# Nanobody contacts on a RusA family endodeoxyribonuclease

The nanobody covers a mostly helical surface, with neighbouring loop residues, on a RusA family crossover junction endodeoxyribonuclease from Nocardiaceae. All structures and outcomes here are computed from models of the interface rather than measured.

Target: MTRSGTTYTLDIPHERPPMTANDQRRATWPQVRVAKSRTASDVAWMARQAKLQPIPGPVRVTVTWWAPNARRRDPDCLGPWCKAALDALVSCGVLVDDSSRFVLSVTQEIRLDRENPRITITLEPEEGDHA

Starting nanobody: QVQLQESGGGLVQAGGSLRLSCAASEHSSSEPIAGWFRQAPGKEREFVAAIRWDDGGTYYADSVKGRFTISRDNAKRTQYLQMSSLKPEDTAVYYCAALYLLTSGGIKRYNFYWGQGTQVTVSS

Numbering runs sequentially along each chain. Every change is in the nanobody, and each mutant is compared with the parent, the best design so far.

## CDR1 and the helix around target Trp45

Q: What does Gly35→Phe do in CDR1?

A: The mutant ranks far worse. Gly35 grazes target Trp45, whereas with Phe no reliable complex is predicted. The large ring probably lacks room beside the tryptophan.

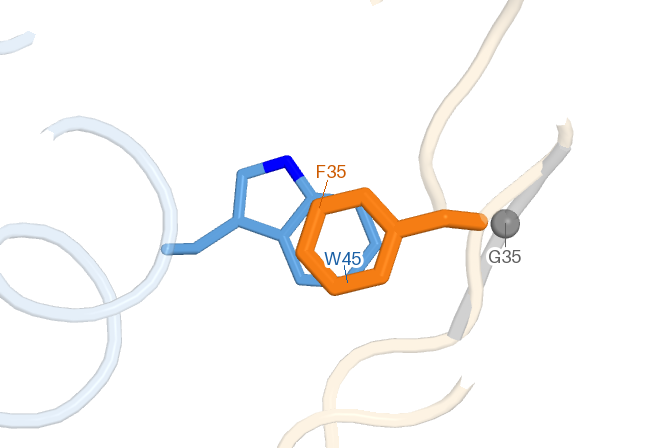
Gly35→Phe near target Trp45, on the parent's pose, with the old side chain gray, the new orange and target residues blue. Here and below, any dashes link polar atoms that lie close in one sampled model; the discussion ignores those that don't recur across predictions.

Q: What about Gly35→Leu, Ala50→Ile and Arg109→Ile, one in each CDR?

A: This also ranks far worse, with no dependable pose. In the parent, Gly35 and Ala50 sit by target Trp45, and Arg109 brushes target Ser91. Crowding around Trp45 is plausible, but no change can be singled out.

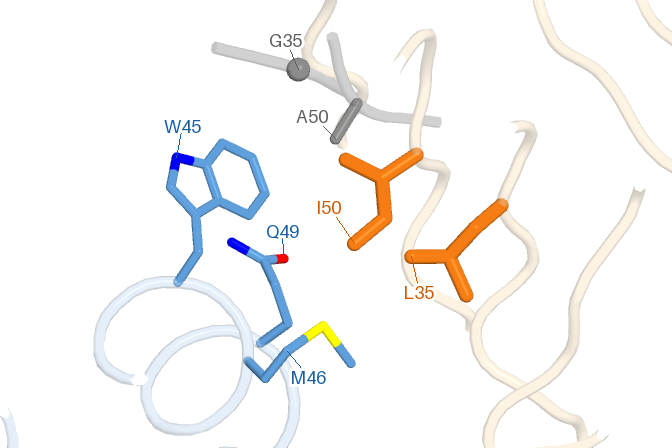
Ala50→Ile and Gly35→Leu with target Trp45, Met46 and Gln49.

Q: How do Pro32→Ala, Arg52→Lys and Arg109→Tyr fare together?

A: They rank far worse, and the binder's placement becomes uncertain. Pro32 normally rests on target Ser41, while CDR2's Arg52 lies against target Arg38 and forms a salt bridge with target Asp42. Lysine keeps the charge but may miss that geometry, though the other changes could also contribute.

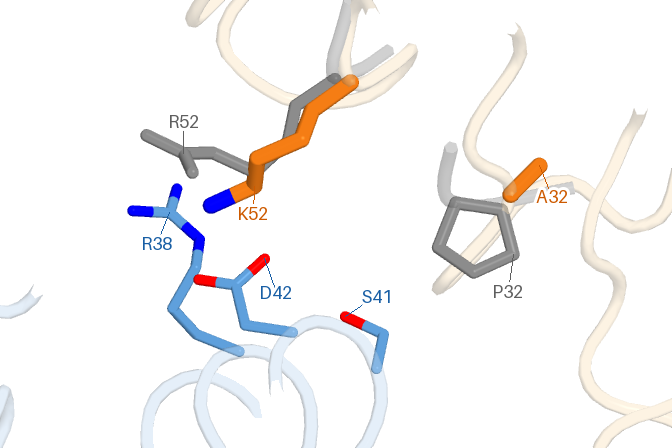
Arg52→Lys and Pro32→Ala on the parent's pose, with target Arg38, Ser41 and Asp42.

Q: Does Ser29→Gly in CDR1 matter?

A: The ranking hardly moves, and the parent stays. Neither residue touches the target consistently, so there is little contact to lose.

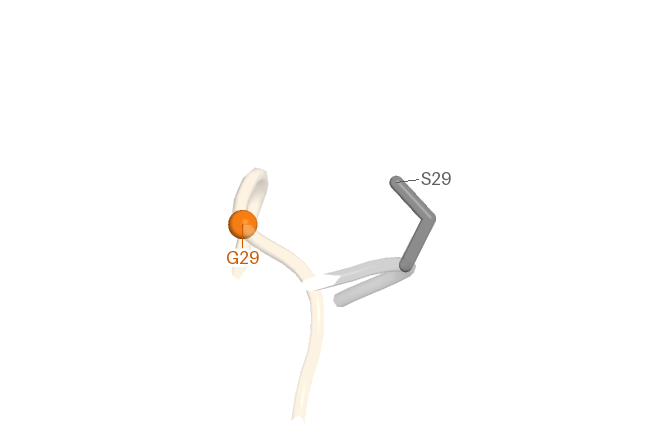
Ser29→Gly, with the parent laid onto the mutant's pose and no target residue close enough to draw.

Q: What follows from Ile33→Glu, Gly35→Ala and Ala98→Ser?

A: The mutant ranks far worse and has no trustworthy pose. The parent's Ile33 packs against target Ser41 and Trp45, and Gly35 and Ala98 skim Trp45. A carboxylate may suit this largely nonpolar spot poorly, but its effect is not isolated.

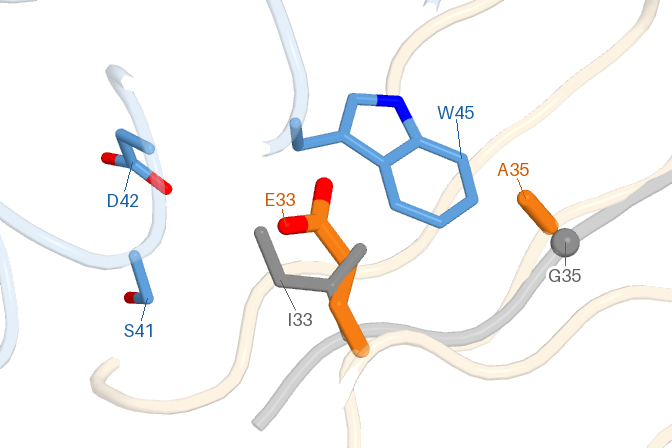
Ile33→Glu and Gly35→Ala on the parent's pose, with target Ser41, Asp42 and Trp45.

Q: What does Pro32→Ser do alone?

A: It ranks about level with the parent, which is kept. Serine only brushes target Ser41, and the binder's Asp54 loses its salt bridge with target Arg38. Neither parental contact seems essential here.

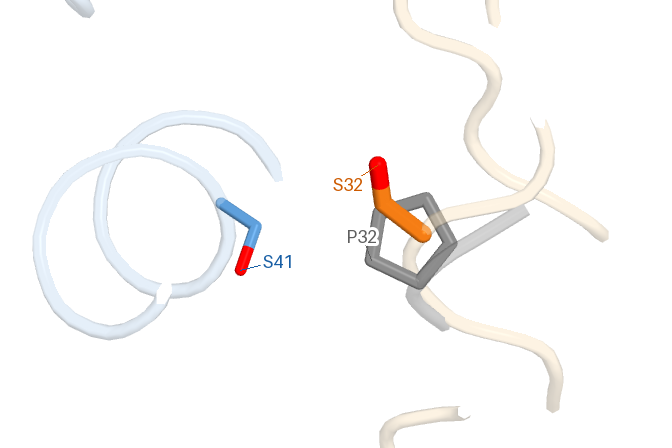
Pro32→Ser beside target Ser41.

## The flanks at target Ser91 and Arg38

Q: How does Tyr110→Asp in CDR3 fare?

A: It ranks far worse, leaving no credible pose. Tyr110 lies across target Ala40, Ser41, Ala44, Ser91 and Cys92, with a backbone-to-backbone hydrogen bond to Ser91. Short, charged aspartate probably cannot replace a ring covering these small, uncharged residues.

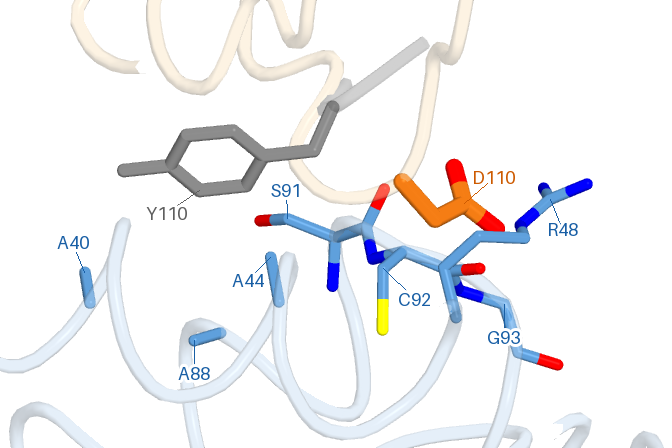
Tyr110→Asp on the parent's pose, with target residues including Ala40, Ala44, Ser91 and Cys92.

Q: What happens with Gly35→Arg, Arg52→Tyr and Asp55→Leu?

A: The result ranks far worse, and no pose is dependable. The changes remove the groups that pair binder Arg52 with target Asp42 and binder Asp55 with target Arg38, while adding bulk near target Trp45. Any of these could be responsible.

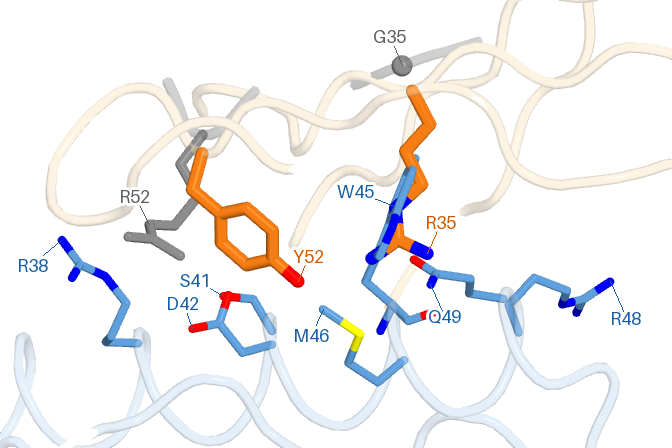
Arg52→Tyr and Gly35→Arg on the parent's pose, with target residues including Arg38, Asp42 and Trp45.

Q: Does Lys108→Arg in CDR3 make a difference?

A: The rank is essentially unchanged, so Lys108 stays. Both residues make a backbone hydrogen bond to target Ser91, which suggests that the exact side chain matters little to that contact.

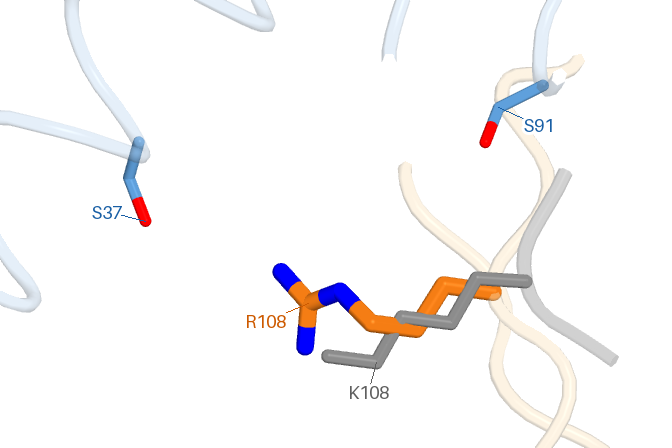
Lys108→Arg with target Ser37 and Ser91.

Q: What about Ala34→Arg and Gly35→Ile in CDR1, with Leu99→Asp in CDR3?

A: The combination ranks far worse, without a reliable pose. The parent's Leu99 nestles against target Ser41, Ala44 and Trp45, and Ala34 and Gly35 graze Trp45. Added bulk and buried charge are both possible causes.

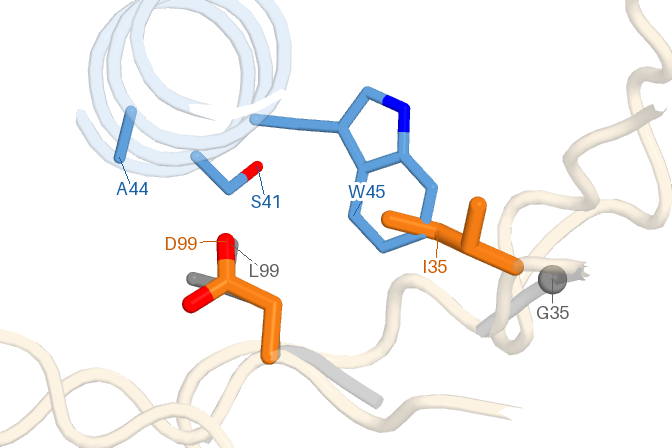
Leu99→Asp and Gly35→Ile on the parent's pose, with target Ser41, Ala44 and Trp45.

Q: How do Ser29→Gly, Trp53→Ile and Lys108→Glu fare, one in each CDR?

A: This mutant ranks better and becomes the parent, carrying all three changes forward. Positions 29 and 53 make no lasting target contact before or after, and Glu108 only skims target Ser91, where lysine made a backbone hydrogen bond. These contacts do not explain the gain. Ser29→Gly was neutral alone, which points toward the other changes without separating them.

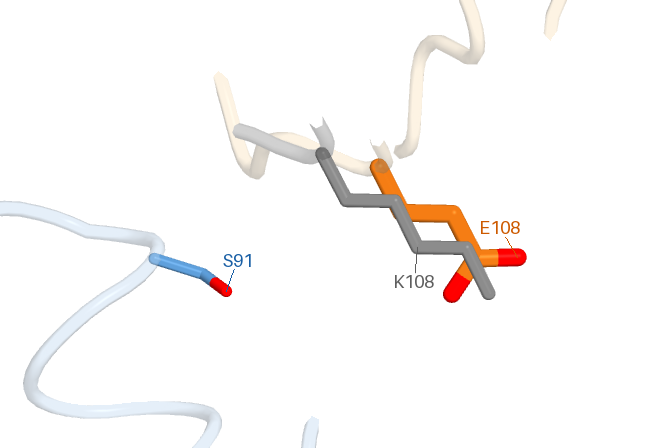
Lys108→Glu beside target Ser91.

Q: What does Gly57→Ile do in CDR2?

A: It ranks better, and Ile57 joins the parent. Neither residue contacts the target steadily, but new packing appears elsewhere: binder Phe47 on target Trp45, binder Arg52 on target Asp42, and binder Asp54 on target Arg38. Replacing flexible glycine may settle the loop into a closer fit.

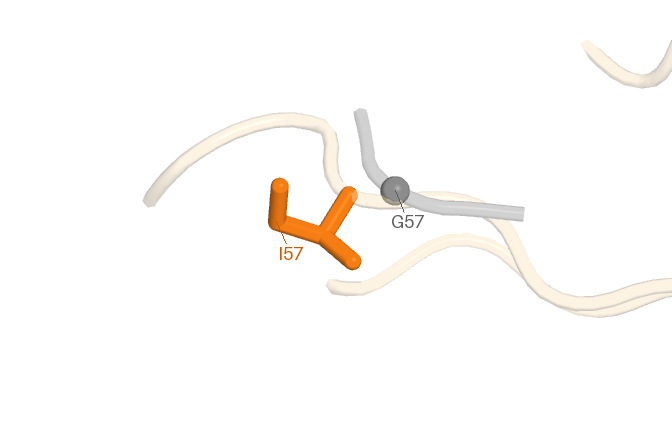
Gly57→Ile, with no target residue close enough to draw.

## The CDR loops across the helical face

Q: What comes of Pro32→Tyr, Ile33→Val and Arg52→Lys?

A: The mutant ranks far worse, and its pose is uncertain. In the parent, Pro32 and Ile33 rest on target Ser41, Ile33 also meets target Trp45, and Arg52 pairs with target Asp42. Both mutants with Lys52 lose their pose, which casts suspicion on it, although it never appears alone.

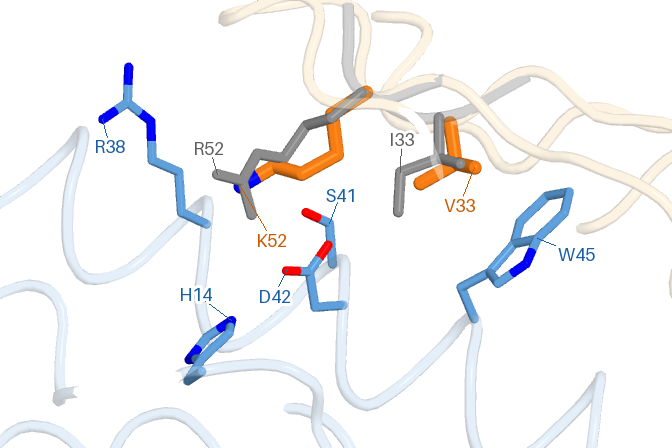
Arg52→Lys and Ile33→Val on the parent's pose, with target residues including Arg38, Asp42 and Trp45.

Q: And Ala34→Phe, Gly35→Met and Tyr110→Arg?

A: These rank far worse, with no convincing complex predicted. Larger side chains replace the small residues beside target Trp45, and a flexible, charged one replaces the ring that now also reaches target Ala88. Crowding and lost packing both fit the earlier single changes at 35 and 110.

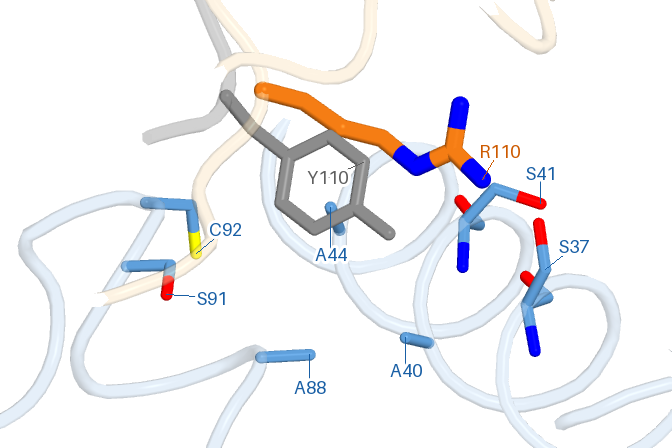
Tyr110→Arg on the parent's pose, with target residues including Ala44, Ala88, Ser91 and Cys92.

Q: How do Ala50→Tyr and Tyr59→Asn in CDR2 fare with Glu108→Thr?

A: Together they rank worse. Tyr50 still packs against target Trp45, but Asn59 gives up tyrosine's contacts with target Pro13, Asp42 and Met46, including the hydrogen bond to Asp42. Thr108 loses the backbone hydrogen bond to target Ser91 that Glu108 makes in this parent, while binder Tyr110 gains one. The packing that arrived with Ile57 also disappears. Losing the ring at 59 is a plausible but unisolated cause.

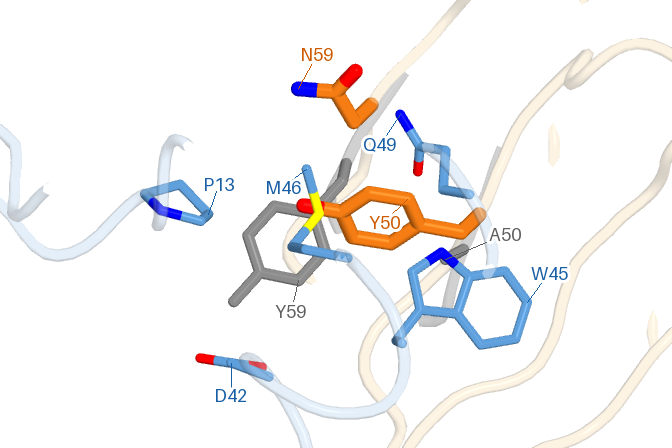
Ala50→Tyr and Tyr59→Asn with target Pro13, Asp42, Trp45, Met46 and Gln49.

Q: What does Asp55→Glu do in CDR2?

A: It ranks worse. Asp55 packs against target Arg38 and forms a salt bridge with it, whereas Glu55 scarcely reaches it. Binder Asp54 loses its hold on Arg38 too, and binder Phe47 leaves target Trp45, although binder Arg52 gains a hydrogen bond to target Ser41. Since the charge is unchanged, the extra methylene probably misplaces the carboxylate.

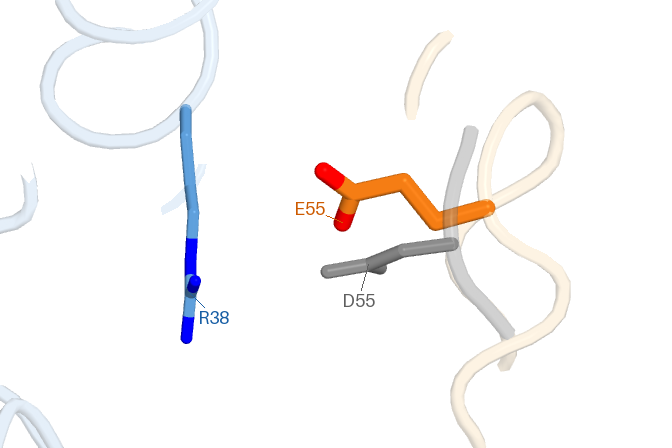
Asp55→Glu beside target Arg38.

Q: Does Thr103→Ile in CDR3 matter?

A: The mutant ranks much like the parent and is not kept. Neither side chain stays in contact with the target.

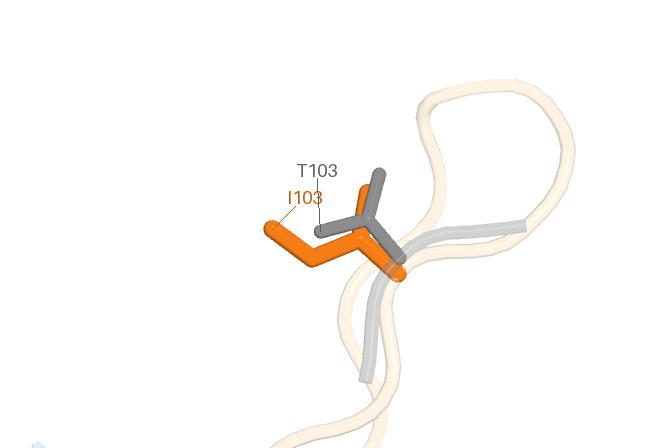
Thr103→Ile, with no target residue close enough to draw.

## The whole interface

The best design carries Ser29→Gly, Trp53→Ile, Gly57→Ile and Lys108→Glu. It ranks far better than the start, and its interface is predicted with confidence.

Final nanobody: QVQLQESGGGLVQAGGSLRLSCAASEHSGSEPIAGWFRQAPGKEREFVAAIRIDDGITYYADSVKGRFTISRDNAKRTQYLQMSSLKPEDTAVYYCAALYLLTSGGIERYNFYWGQGTQVTVSS

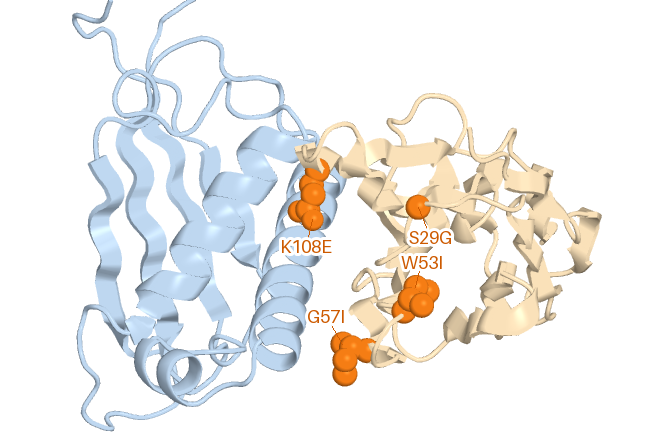
The final complex, with the target pale blue, the binder pale orange and changed side chains as orange spheres.

Around target Trp45, the predictions favor nonpolar packing from binder Ile33, Phe37, Phe47, Ala50, Leu99 and Phe112. They favor keeping Gly35, since every mutant that enlarges it ranks far worse, though only phenylalanine is tested alone. On the target's Ala44, Ser91 and Cys92 patch, they favor the ring of binder Tyr110 over a charged side chain.

At target Arg38, the favored partners are binder Asp54 and Asp55, with the shorter acid preferred at 55. Target Asp42 is met by binder Arg52 and Tyr59, and target Lys51 by framework Glu44 and the backbone of Arg45, though none of these is changed alone. Just outside the contacts, isoleucine is favored over glycine at binder position 57.

Overall, the predictions favor preserving this core and refining its edges, while avoiding bulk at 35, charge in the nonpolar patches and disruption of the CDR2 salt bridges.